Nanobody variants against an acylphosphatase

The target is acylphosphatase (acyP) from Lacticaseibacillus paracasei: MVKLAKQIVVRGRVQGVGFRWATKMIADNLDISGTIENRSDGSVFIQAAGEPLNLAKFVAKVKAGPNPYANVSTYEEQPLEDVPNFRGFQVTG

The starting binder is a nanobody (VHH): QVQLVESGGGVVQPGRSLRLSCAASGFTFSTFDMGWYRQAPGKQRELVASISSSGGYTNYADSVKGRFTISRDNSKNTMYLQMNSLKPEDTAVYYCAKDLYDGSTTYFDYWGQGTQVTVSS

The two are predicted to dock like this:
Amino acid sequence: MVKLAKQIVVRGRVQGVGFRWATKMIADNLDISGTIENRSDGSVFIQAAGEPLNLAKFVAKVKAGPNPYANVSTYEEQPLEDVPNFRGFQVTG
Amino acid sequence: QVQLVESGGGVVQPGRSLRLSCAASGFTFSTFDMGWYRQAPGKQRELVASISSSGGYTNYADSVKGRFTISRDNSKNTMYLQMNSLKPEDTAVYYCAKDLYDGSTTYFDYWGQGTQVTVSS
Repeated sequence: MVKLAKQIVVRGRVQGVGFRWATKMIADNLDISGTIENRSDGSVFIQAAGEPLNLAKFVAKVKAGPNPYANVSTYEEQPLEDVPNFRGFQVTG
Repeated sequence: QVQLVESGGGVVQPGRSLRLSCAASGFTFSTFDMGWYRQAPGKQRELVASISSSGGYTNYADSVKGRFTISRDNSKNTMYLQMNSLKPEDTAVYYCAKDLYDGSTTYFDYWGQGTQVTVSS
């Protein structure tokens, strides 16, 4: 069983719109572990790990906006080479 | 348990101001984005304004931009809505919401009782 991990940065209308907790709900439902935090530059930073198909579903939902109030205008990702031992999906900041 | 208590509503003439407050308890207020919604008779509840957990980012419905200001004081677990230049179209029950309600029962419960704002001559 192979896990993949990614770090993700999203920009747009992503802070002040319930983005982090809506994303946590999606992650928990898809068995994705990791972290999510607001950054001071207005972006949201995510680390996500899980089975490849579920991680792909997670990414698709994040790109589409995890709730109706969010608007993702820019999406960037990079693979994480060493998968951290995340304990569930946590809102860290 | 989560409690959200709105206050500050009333009956005012057009052009006047009101300040709404939302007192929050039962959760870590400073970690959640918060919002003000309103519902006029016969209409769907709509998001009026929202604010990030730190207070650094705000969003407004076009109909209230420039007239309403959302703010929060995390030390007092309180969110505010300053409503200036009130119009009859602003007449509604105003609700505060934890973590912005999206209409889905799978995300969270929204439990403010609301505060009535009536703008009439």

The site centres on the target loop from Arg13 to Gly18 and the start of the following helix, which carries Arg20 and Trp21. Around these lie a second loop, Asn67 to Tyr69, and the strand residues Asn38 and Val91. Numbering is sequential along each chain and follows no antibody scheme. All the structures and binding outcomes here are computed, and none has been measured.

The first trial is T31Q/F32K, in CDR1. Both original residues meet target Trp21, Thr31 through a hydrogen bond from its own backbone and Phe32 by packing. The pair ranks far worse than the start and is dropped. The binder cannot be placed reliably, so there are no new contacts to read. Trading an aromatic neighbour of the tryptophan for a charged lysine is plausibly costly, but the glutamine could also be responsible.

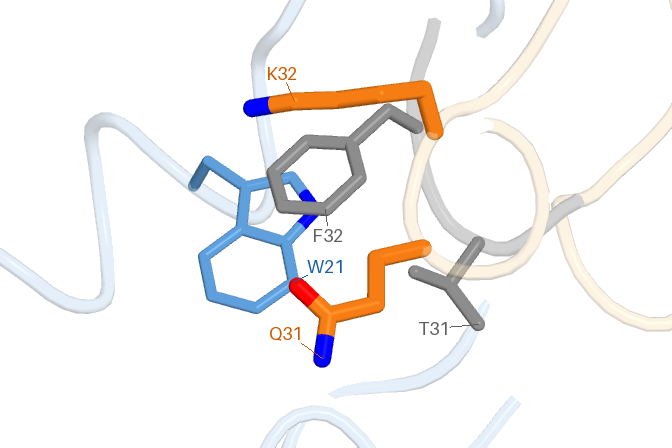
T31Q/F32K beside target Trp21, with old side chains in gray, new ones in orange and target residues in blue. Only one of the repeated predictions is pictured each time, with dashes for its possible hydrogen bonds; a bond that most other predictions lack is treated as absent in the text.

Next comes T31Q/S52Q, which again replaces Thr31 beside target Trp21 and also changes CDR2 Ser52, a residue that only grazes target Gln15 and Gly16. The calculation strongly disfavors it and settles on no dependable arrangement, so the start stands. There may be little room at position 52, although both trials share Gln31 and neither isolates a cause.

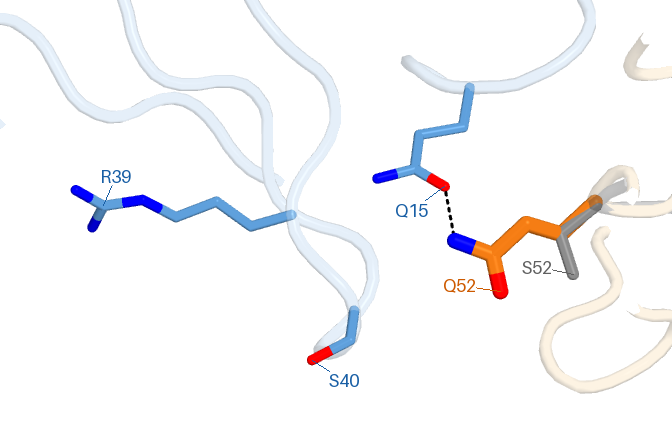
S52Q with target Gln15, Arg39 and Ser40, the earlier binder superposed on the variant.

T31R/F108T puts arginine in place of the same threonine and replaces CDR3 Phe108, which has no lasting contact with the target. The modelled interaction gets stronger, and this becomes the best design so far. Arg31 hydrogen bonds to the backbone of target Val91, in place of the earlier bond to Trp21, while Thr108 likewise makes no steady contact. Arginine's long reach is an attractive explanation, but an indirect effect from position 108 remains possible.

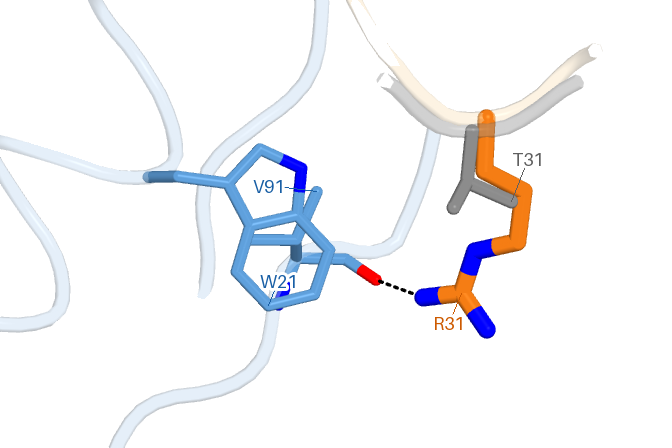
T31R with target Trp21 and Val91.

On that background, L100S/T108F restores the phenylalanine away from the interface and changes CDR3 Leu100, which rests against target Val17 and Tyr69. It comes out far behind in the prediction, with no trustworthy complex, and is set aside. Serine is probably too small and polar to cover that hydrophobic patch, though the reversion may contribute.

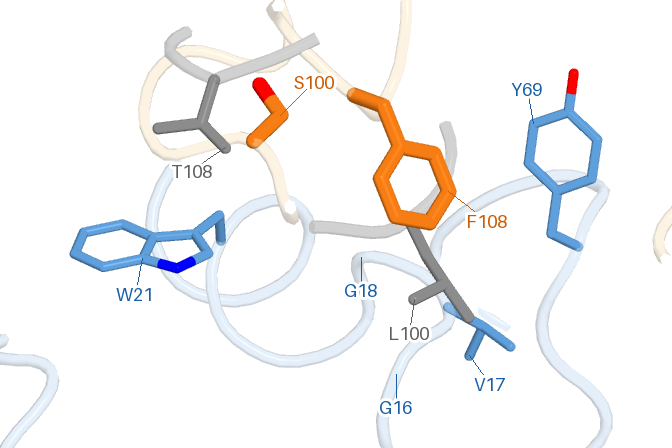
L100S/T108F with target Gly16 to Gly18, Trp21 and Tyr69, the two binders superposed.

D33S is a single mutation in CDR1. Asp33 lies against the target loop, hydrogen bonds to the backbone of Gly16, Val17 and Gly18, and forms a salt bridge with target Arg20. The variant ranks far worse, and Asp33 stays. No convincing binding mode emerges. A row of backbone amides next to an arginine is a natural site for an anion, and a short, neutral hydroxyl presumably cannot stand in for the carboxylate.

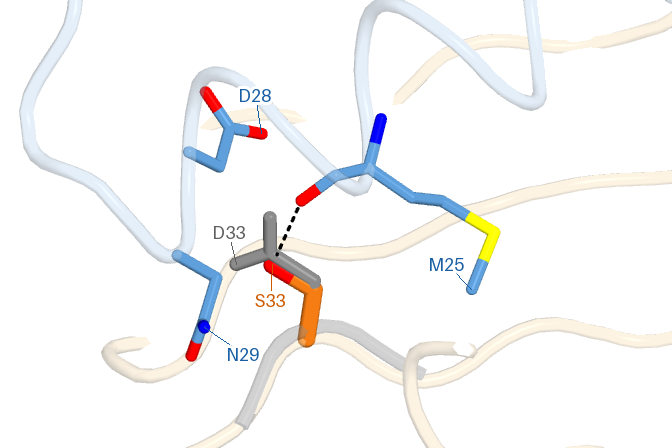
D33S with target Met25, Asp28 and Asn29, the earlier binder laid over the variant.

S50N/Y57S changes two CDR2 residues. Ser50 hydrogen bonds to the backbone of target Gly16, and Tyr57 lies against target Gln15 and Gly42, bonding to the backbone there. The pair is heavily disfavored by the calculation and is not kept. With the binder's placement uncertain, I can only suggest that asparagine crowds the loop where serine fits. This trial cannot separate that from the change at position 57.

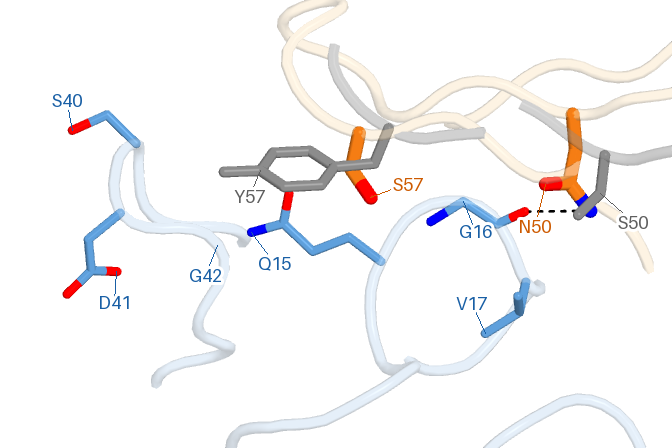
S50N/Y57S with target Gln15 to Val17 and Ser40 to Gly42.

D99E lengthens CDR3 Asp99, which in the best design so far just brushes target Gly18 and Trp21. The modelled interaction gets much weaker, so the aspartate remains. The variant has no reliable pose, and such light contacts do not explain so large an effect. Since the charge is unchanged, the extra methylene may disturb the fit or the shape of CDR3.

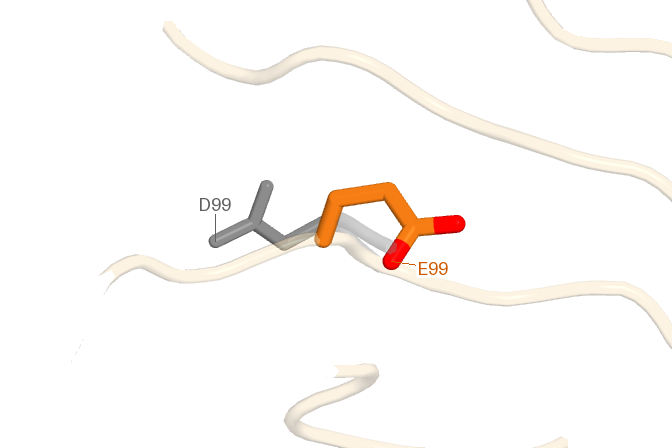
D99E with the two binders superposed and no target residue near enough to draw.

In S53D/Y101F, the outgoing CDR2 Ser53 hydrogen bonds to target Arg20, and CDR3 Tyr101 uses its backbone to bond to target Tyr69. The pair comes out slightly ahead in the prediction, and both mutations are carried forward. Asp53 makes a salt bridge with Arg20 and a hydrogen bond to target Asn38, while Phe101 only skims Tyr69. The added charge pairing is a likely source of the small gain, though neither mutation is tested alone.

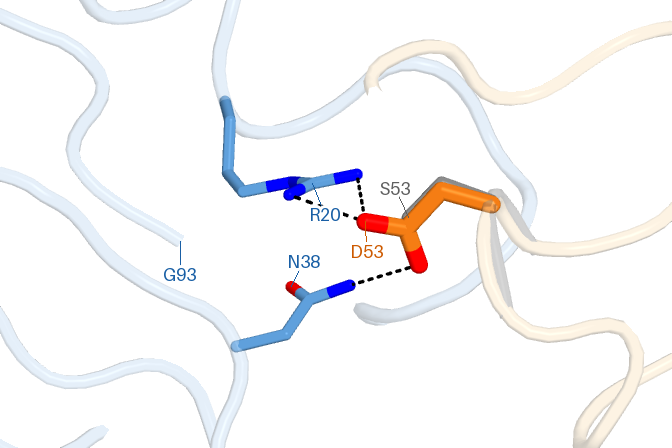
S53D with target Arg20, Asn38 and Gly93.

D102T replaces CDR3 Asp102, which sits against target Pro68. The ranking is essentially unchanged, and the aspartate is retained. Thr102 makes only glancing contact with target Ala22, Met25 and Asn67. Elsewhere, binder Ser104 and Tyr107 gain packing on target Met25 and Lys24 respectively, and a hydrogen bond to the target Gly16 backbone passes from binder Asp33 to Asn59. These shifts may simply cancel.

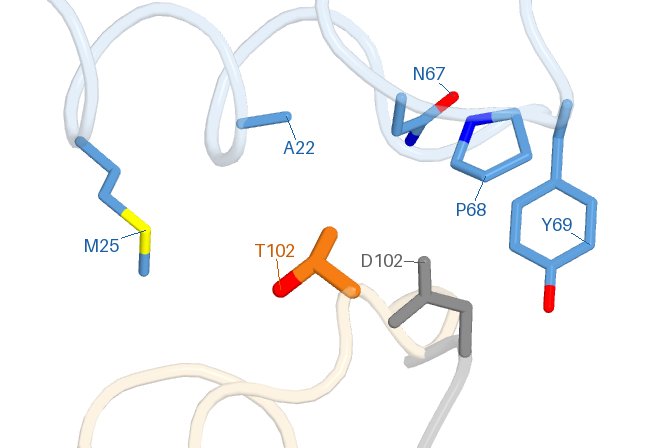
D102T with target Ala22, Met25 and Asn67 to Tyr69.

D102W puts a much larger side chain at the same spot beside target Pro68. It comes out about level in the prediction and is not adopted. The tryptophan spreads across target Ala22, Met25, Asn67, Pro68 and Tyr69, and binder Asn59 and Phe101 also gain contacts. Binder Asp33, however, loses its bond to target Gly16 and its packing on Gly18. A looser fit at that loop may offset the extra surface covered.

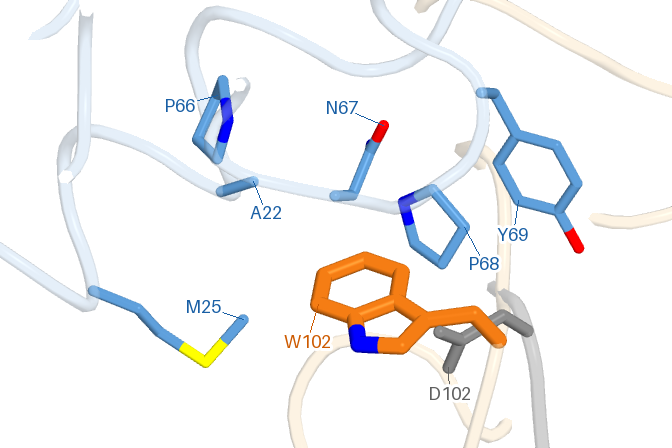
D102W with target Ala22, Met25 and Pro66 to Tyr69.

Y57A removes the CDR2 ring that lies on target Gln15 and Gly42 and hydrogen bonds to the Gly42 backbone. It ranks better and becomes the best design so far. Ala57 still touches Gln15, binder Phe101 recovers the backbone bond to target Tyr69, and binder Asp53 loses its bond to target Asn38. The contacts alone do not explain the gain; perhaps less bulk lets the nanobody seat more comfortably. The ring is evidently dispensable, which casts more suspicion on Asn50 in the earlier pair, although serine and alanine need not behave alike.

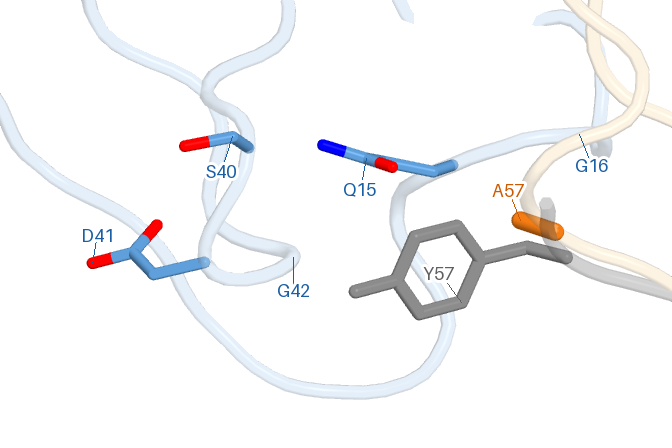
Y57A with target Gln15, Gly16 and Ser40 to Gly42.

L100V/D102M shortens the leucine on target Val17 and Tyr69 and replaces the aspartate that now rests on target Asn67 and Pro68. The modelled interaction gets weaker, and neither mutation is kept. Val100 retains both partners, while Met102 turns to target Met25. Despite some new contacts elsewhere, target Tyr69 loses its packing with framework Tyr37 and its bond to the binder's Phe101 backbone. That poorer hold on Tyr69 may be the cost, and either mutation could cause it.

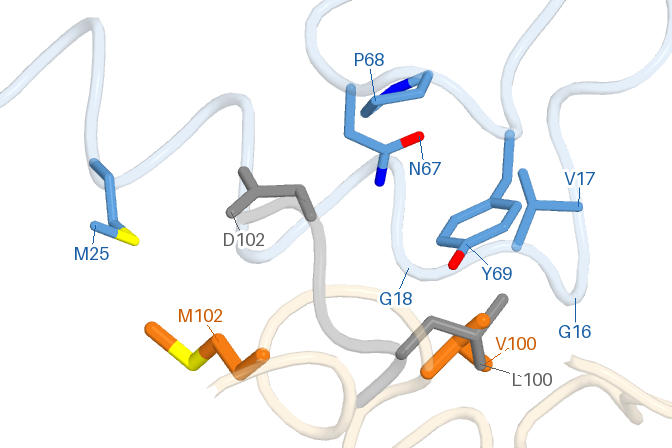
L100V/D102M with target Gly16 to Gly18, Met25 and Asn67 to Tyr69.

S52T/D102I introduces two beta-branched residues, where Ser52 lightly touches target Gly16 and Asn38 and Asp102 meets target Asn67 and Pro68. It falls far behind in the prediction and is discarded. Thr52 presses on target Gln15 and Gly16, and Ile102 on Tyr69. Binder Arg31 and Phe101 gain packing, but binder Tyr37 loses its hydrogen bond to Tyr69, Leu100 comes off that ring, and Ala57 leaves Gln15. The added bulk seems to shift the binder on the site, though the blame cannot be assigned to one residue.

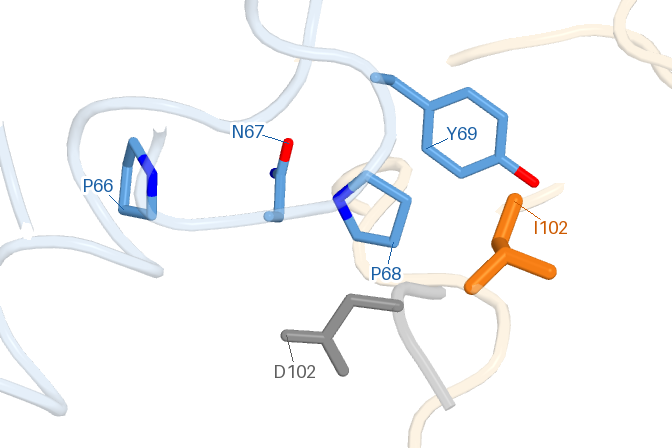
D102I with target Pro66 to Tyr69.

D33W/N59H replaces the aspartate that engages target Gly16 to Gly18 and Arg20, along with CDR2 Asn59, which lies against target Arg13 and bonds to the Gln15 backbone. The calculation strongly disfavors the pair, and it is dropped. No well-defined complex results. As with D33S, losing the carboxylate is the likely problem, possibly compounded by the bulky indole or the histidine.

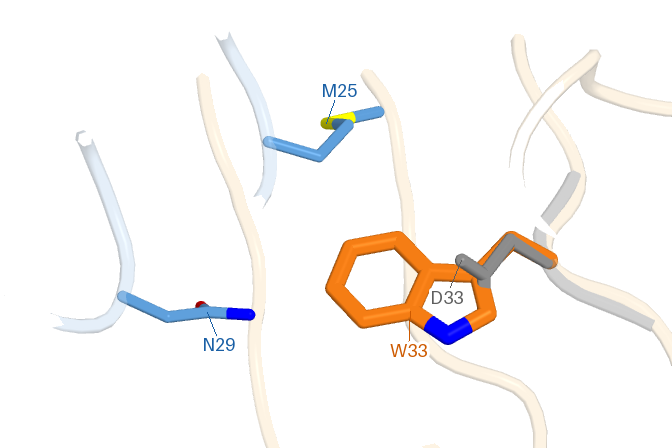
D33W with target Met25 and Asn29, the earlier binder superposed on the variant.

The best design overall carries T31R/S53D/Y57A/Y101F/F108T. It ranks far better than the start, and its interface is predicted with moderate confidence. Its sequence is: QVQLVESGGGVVQPGRSLRLSCAASGFTFSRFDMGWYRQAPGKQRELVASISDSGGATNYADSVKGRFTISRDNSKNTMYLQMNSLKPEDTAVYYCAKDLFDGSTTYTDYWGQGTQVTVSS

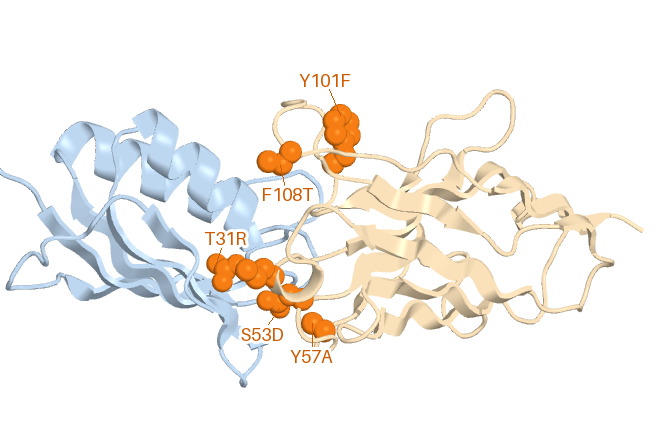
The whole final complex, with the target in pale blue, the binder in pale orange and the side chains that differ from the start as orange spheres.

What the predictions favor most clearly is aspartate at binder position 33, facing the backbone of target Gly16 to Gly18 and paired with Arg20, and aspartate over glutamate at 99, beside target Trp21. A second carboxylate for Arg20 at position 53 and an arginine at 31 reaching target Val91 both belong to favored variants, though each arrives with another mutation. The better-ranked designs keep Phe32 on target Trp21 and surround target Tyr69 with Tyr37, Leu47, Leu100 and the backbone of residue 101.

In CDR2 the predictions favor small side chains, with alanine at 57 and, less certainly, serine at 50 and 52, alongside Asn59. Position 102 accepts threonine or tryptophan without benefit, so more contact need not mean a stronger predicted interaction. The changes to avoid are removing the charge at 33 and lengthening 99 and, on the evidence of paired mutations, putting glutamine at 31, making 32 or 100 polar, crowding the target's glycine-rich loop or loosening the hold on its Tyr69.